Designing a nanobody against the mercuric transport protein periplasmic component

The target is the bacterial mercuric transport protein periplasmic component: MEKVYKVPRMHCNGCAATVERAARSVPGVRSVQVDLARKEVRVVFEEGAADEEQLKRALEQAGYPVAA

The starting nanobody, numbered sequentially along its chain: QVQLVESGGGSVQAGGSLRLSCAASGRISDDDPMAWFRQAPGKERENVAVILGGDGRTYYAESVKGRFTISRDNAKNTVYLQMNSLKPEDTAVYYCAANVPLGRTGGTSYYKLYWGQGTQVTVSS

Backbone model:
Amino acid sequence: MEKVYKVPRMHCNGCAATVERAARSVPGVRSVQVDLARKEVRVVFEEGAADEEQLKRALEQAGYPVAA
Amino acid sequence: QVQLVESGGGSVQAGGSLRLSCAASGRISDDDPMAWFRQAPGKERENVAVILGGDGRTYYAESVKGRFTISRDNAKNTVYLQMNSLKPEDTAVYYCAANVPLGRTGGTSYYKLYWGQGTQVTVSS
Repeated sequence: MEKVYKVPRMHCNGCAATVERAARSVPGVRSVQVDLARKEVRVVFEEGAADEEQLKRALEQAGYPVAA
Repeated sequence: QVQLVESGGGSVQAGGSLRLSCAASGRISDDDPMAWFRQAPGKERENVAVILGGDGRTYYAESVKGRFTISRDNAKNTVYLQMNSLKPEDTAVYYCAANVPLGRTGGTSYYKLYWGQGTQVTVSS
């Protein structure tokens, strides 16, 4: 399962690194691609282990809440 | 190429404490997140706690927050789960997991989740 999240506070390479680290902390995450220009993070979840709410919470707790 | 071995499980009365250990070996780094999961009979496996590499930030399931503490000893490549104020609903097989980088291609980072074989925790009332 692939999802793209808007992360409006992500505006620099340091922000992107923090977002990637938070996303990878979610155990079902298979891949992470950060697009700093679009302020998006593309996440692929392992089939049968997807936990989108845990991913959103991890980003929020790292200081980078997901926008609608 | 990553091996995780849990220990420290056992039986304890409600209100008691146990400390689980997970020894990691192989191609694993201080920067790789590690986690504890649990699975009770007939239930789905659930994440209990996560510890990040680097700054050591932790995350907990609401059901264990304030009672369980995850910690890491990087010198020993070992992660611990201190379980206090145990309840019968904490009875489960506890698994250690590590999310390890596979590589980076085209701006995308890839990971694999490795699992231990589990250790039984039984909390009697």

All structures and binding outcomes described here are computed predictions, not measurements.

1. The first mutant carries D55E in the binder's CDR2, where D55 only grazes target R21. The mutation is predicted to be tolerated, and the starting design remains the reference for comparison. E55 makes no lasting contact, so its extra length appears to offer nothing.

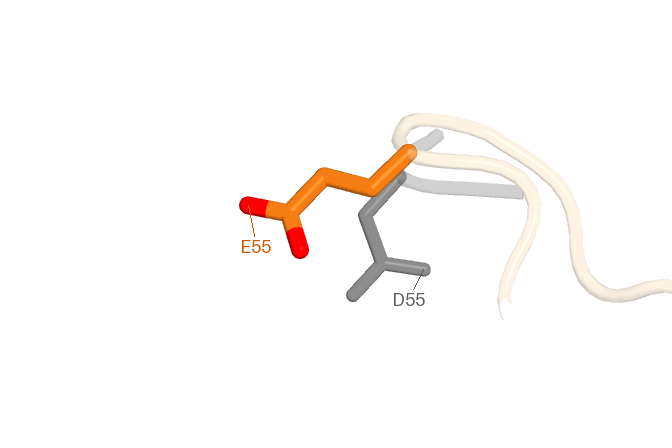
D55E, with no target residue near enough to draw; close-ups show old side chains in gray, new ones in orange and target residues in blue. Here and below, any dashes link polar atoms that lie close in one sampled model; the discussion ignores those that don't recur across predictions.

2. L52V shortens a CDR2 side chain that rests against S25 in a target helix. Computed binding goes up, and this mutant becomes the reference. V52 keeps the same contact. The compact valine may fit more easily beside the helix, although the contacts alone do not explain the gain.

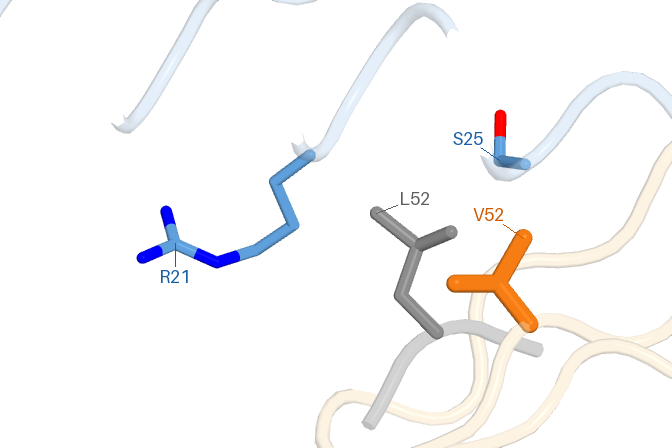
L52V with target R21 and S25.

3. T108H+L113A alters CDR3, where T108 lies against Q33 on a target strand and L113 brushes target P27, G28, E46 and A49. The pair is predicted to be severely damaging and is discarded. The model cannot place the binder reliably. Either a bulky histidine or a shortened nonpolar side chain could be responsible.

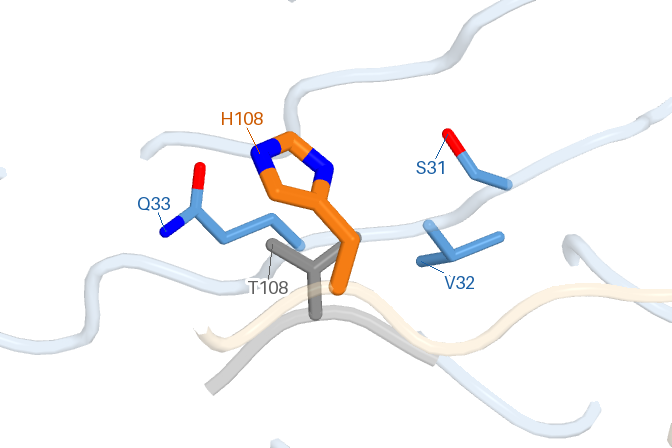
T108H with target S31, V32 and Q33.

4. R57S+T108V changes binder R57, a CDR2 residue with no persistent target contact, and T108, the CDR3 neighbor of target Q33. The calculation favors this mutant, which becomes the reference. S57 also stays clear of the target, while V108 still meets Q33. Exchanging threonine's hydroxyl for a methyl may suit the aliphatic part of that glutamine, but neither mutation can be credited alone.

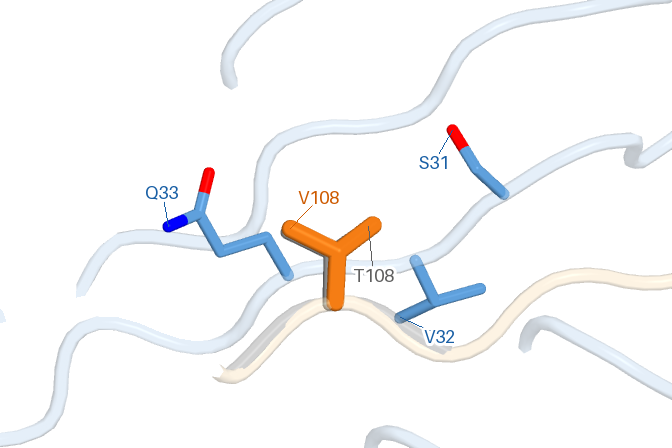
T108V with target S31, V32 and Q33.

5. N99Q lengthens a CDR3 side chain. N99 hydrogen-bonds with target R24 and the backbone of V29, and touches P27. The mutation is predicted to stabilize the complex and joins the reference. Q99 retains the P27 contact and bonds to the target backbone at R24, V26, G28 and V29. The added methylene probably carries the amide farther into the loop that follows the helix, where backbone groups are available as partners.

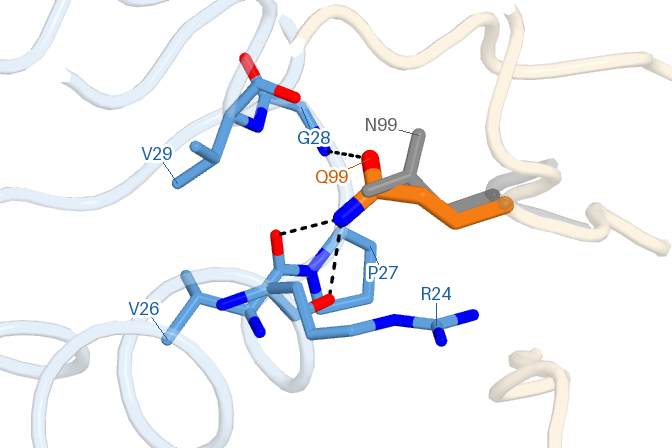
N99Q with target R24, V26, P27, G28 and V29.

6. V50W puts a large aromatic ring in CDR2, where V50 touches target P27. Computed binding hardly moves, so V50 stays. W50 bonds to the backbone of target S25 and contacts V26, P27 and Q54. However, binder N47 and Y59 lose their hold on target Q54, and binder Y111 loses its bond to target E20. These losses may cancel the gains, so a larger side chain need not improve the whole interface.

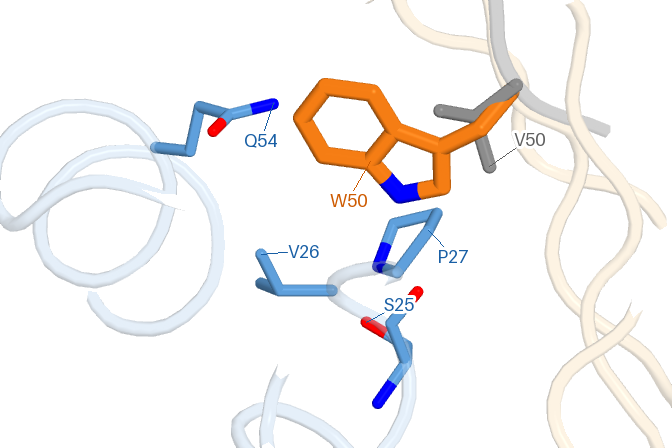
V50W with target S25, V26, P27 and Q54.

7. V108N+L113F replaces the CDR3 residues that lie against target Q33 and P27, respectively. The calculation strongly disfavors the pair, and the reference stands. No dependable binding geometry emerges. Asparagine may be too polar for its site, or phenylalanine too bulky for the target loop, but this mutant cannot separate the two.

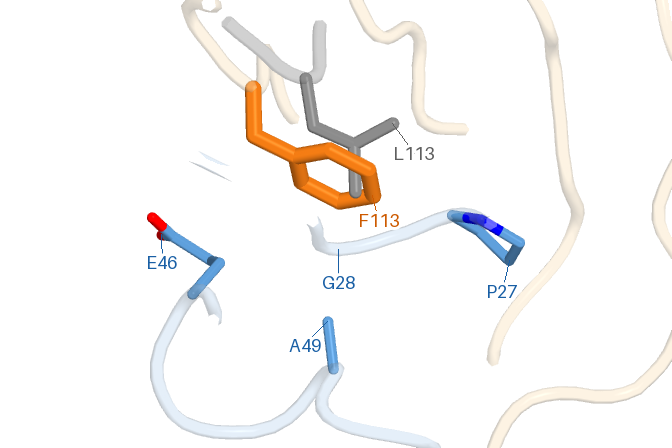
L113F with target P27, G28, E46 and A49.

8. K112R exchanges positive side chains at a CDR3 position that has no sustained contact with the target. The mutation is predicted to be neutral and is not kept. R112 finds no partner either, which is consistent with a side chain outside the interface.

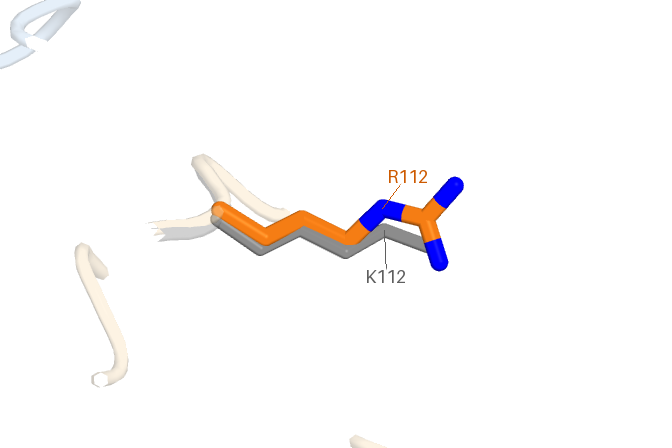
K112R, with no target residue near enough to draw.

9. R104K changes the CDR3 arginine that forms a salt bridge with E20 on the target helix. The mutation is predicted to be tolerated, and the reference keeps R104. The shorter K104 only skims E20. The bridge therefore seems dispensable, perhaps because binder S109 and Y111 also bond to that glutamate.

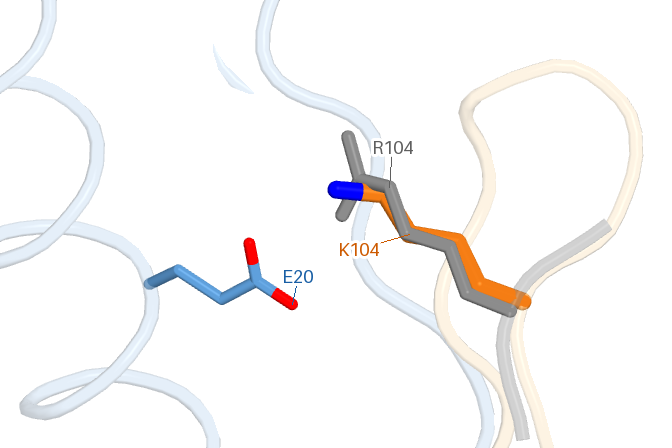
R104K with target E20.

10. Y59H puts a smaller ring in CDR2, where Y59 leans on target Q54. Computed binding is essentially unchanged, and Y59 is retained. H59 gives up Q54 and makes only a glancing contact with target Q61, suggesting that the tyrosine's contact contributes little.

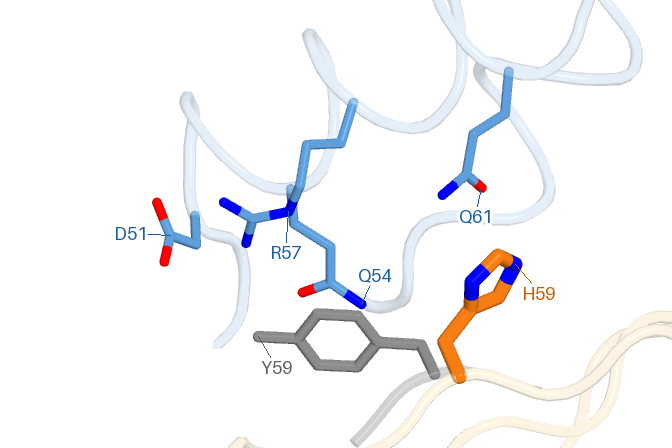
Y59H with target D51, Q54, R57 and Q61.

11. Y111G removes a CDR3 side chain that hydrogen-bonds to target E20 and lies against R24, at a position whose backbone pairs with target R30. Computed binding goes down sharply, and the mutant is dropped. G111 preserves only the backbone pairing. Binder S109 makes new contacts with target R24, but binder D32 loses its salt bridge to that arginine and P33 loses contact with it. The tyrosine ring probably holds R24 in place for these CDR1 partners.

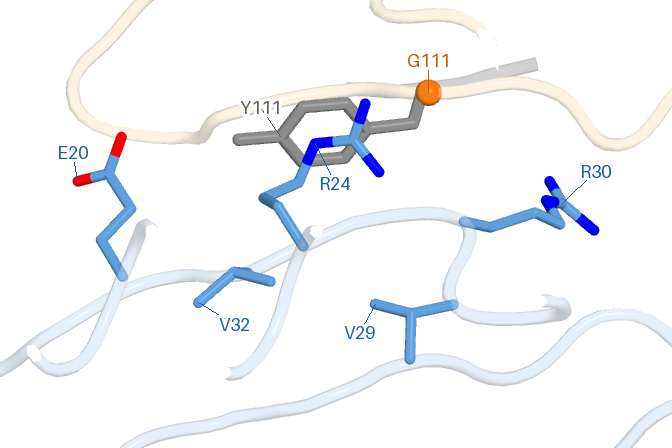
Y111G with target E20, R24, V29, R30 and V32.

12. L113D introduces a negative charge where the CDR3 leucine touches target P27. The mutation is predicted to destabilize the complex greatly and is rejected. The binder's position becomes uncertain. Because this mutation stands alone, it shows that the prediction is sensitive to position 113. A plausible cause is the loss of nonpolar contact with proline, perhaps compounded by repulsion from target E46.

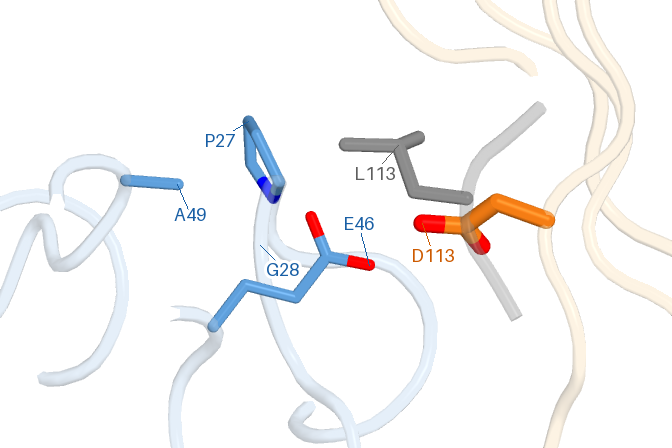
L113D with target P27, G28, E46 and A49.

13. L102E+K112R changes two CDR3 residues, neither in regular contact with the target. The calculation shows no clear preference, so the reference is unchanged. Both new side chains remain out of contact, although binder P101 now touches target R24. Distance from the target probably explains why the added negative charge matters so little.

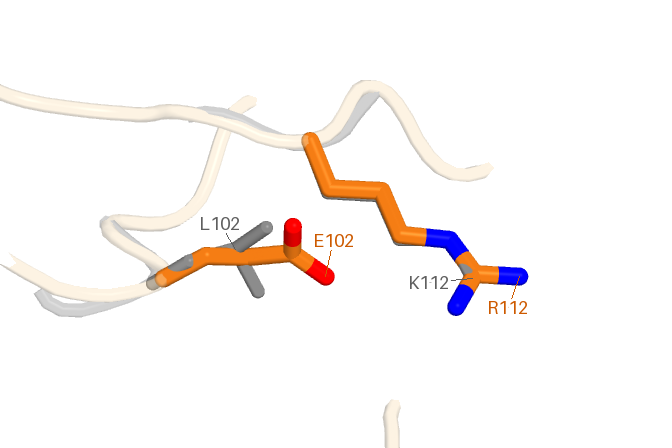
L102E+K112R, with no target residue near enough to draw.

14. P33T+Q99G replaces the CDR1 proline that sits against target R24 and S25, and the CDR3 glutamine that bonds to the target backbone from R24 into the following loop. This combination is predicted to be highly damaging and is set aside. T33 scarcely reaches R24, and G99 has no lasting contact. The binder's D32 salt bridge to target R24 and Y111 bond to target E20 also disappear. Removing the glutamine's bonds is a likely cause, but losing the rigid proline may contribute too.

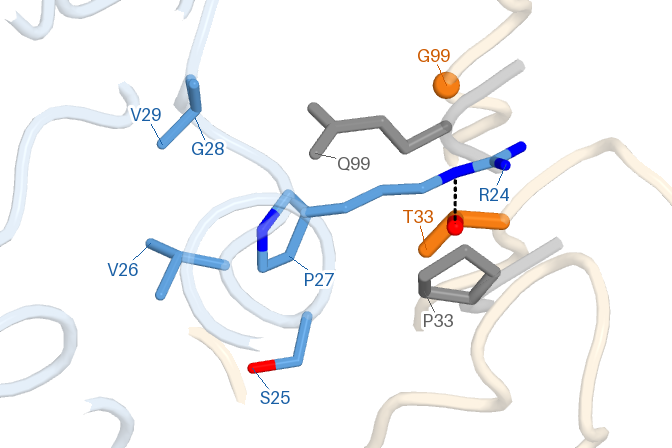
P33T+Q99G with target R24, S25, V26, P27, G28 and V29.

15. Y111V substitutes a small branched side chain for the CDR3 tyrosine that contacts target E20, R24 and R30. Computed binding goes down, so Y111 stays. V111 keeps the backbone pairing and touches target R24, V29 and R30, but cannot bond to E20. Binder D32 and P33 again lose R24. The predicted penalty is smaller than with glycine, suggesting that nonpolar bulk replaces part of the tyrosine's role.

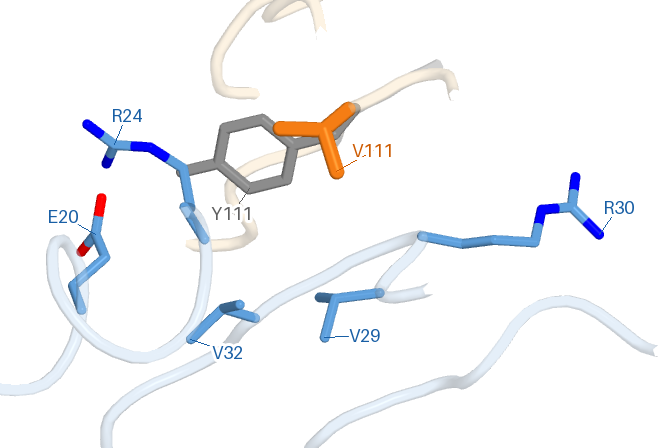
Y111V with target E20, R24, V29, R30 and V32.

16. L113K places a positive charge at the CDR3 position next to target P27. The mutation is strongly disfavored by the calculation and is not adopted. The model settles on no reliable arrangement of the complex. Since both aspartate and lysine fare badly, repulsion from target E46 cannot be the whole explanation, and a need for leucine's nonpolar surface is more likely.

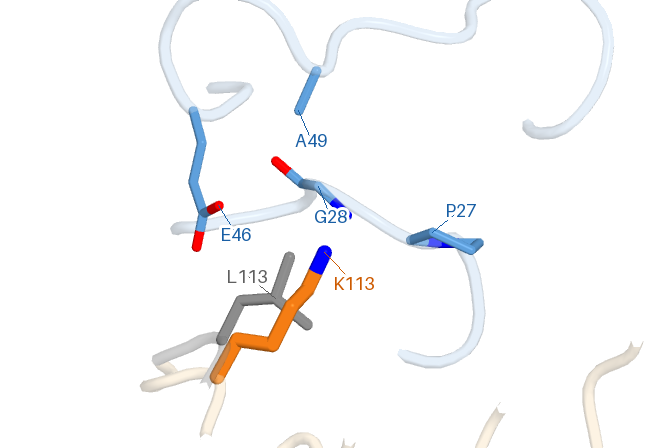
L113K with target P27, G28, E46 and A49.

17. Y59R+L113N changes the CDR2 tyrosine beside target Q54 and the CDR3 leucine beside target P27. The pair is predicted to destabilize the complex markedly, and the reference is kept. R59 hydrogen-bonds to target S25 and contacts R57 and A58. N113 bonds to target E46 and the backbone of G28 and V29, but leaves P27, while binder Q99 loses its bond to target G28. The new polar contacts may not repay the cost of shedding water and losing the leucine, though neither mutation is isolated.

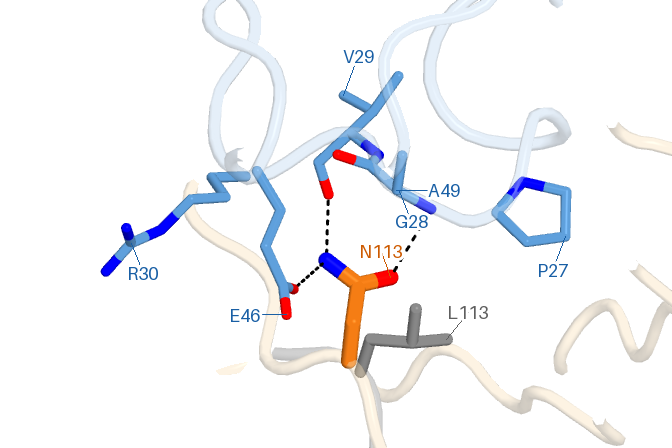
L113N with target P27, G28, V29, R30, E46 and A49.

The best design is L52V+R57S+N99Q+T108V, whose computed binding is far better than that of the starting nanobody and whose interface is predicted with confidence.

Its sequence is: QVQLVESGGGSVQAGGSLRLSCAASGRISDDDPMAWFRQAPGKERENVAVIVGGDGSTYYAESVKGRFTISRDNAKNTVYLQMNSLKPEDTAVYYCAAQVPLGRTGGVSYYKLYWGQGTQVTVSS

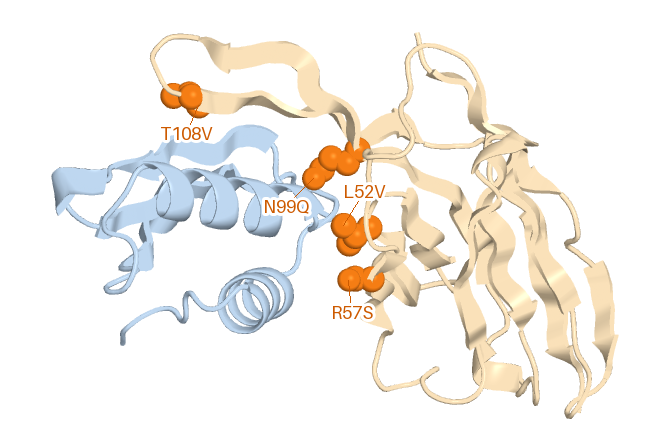
The final complex, with the target in pale blue, the binder in pale orange and the mutated side chains as orange spheres.

The predictions favor a binder that grips the target's helix at E20, R24 and S25, the loop around P27, and the strand from R30 to Q33. In CDR3, they favor glutamine at 99 to bond with the loop backbone, tyrosine at 111 to reach target E20 and support R24, and leucine at 113 against target P27. The backbones of binder S109 and Y111 pair with the target strand, while binder D32 and P33 complete the setting around target R24. A compact valine is favored at binder position 52. V108 and S57 are favored as a pair, with their separate contributions unknown.

The calculation is indifferent to the mutations tried at binder positions 50, 55, 102, 104 and 112, and to histidine at 59. It argues against shrinking Y111, removing P33 and Q99 together, or placing a charge at 113, where every mutant lacking leucine fares much worse. Extra bulk or extra hydrogen bonds are not predicted to be advantageous when they come at the expense of these central contacts.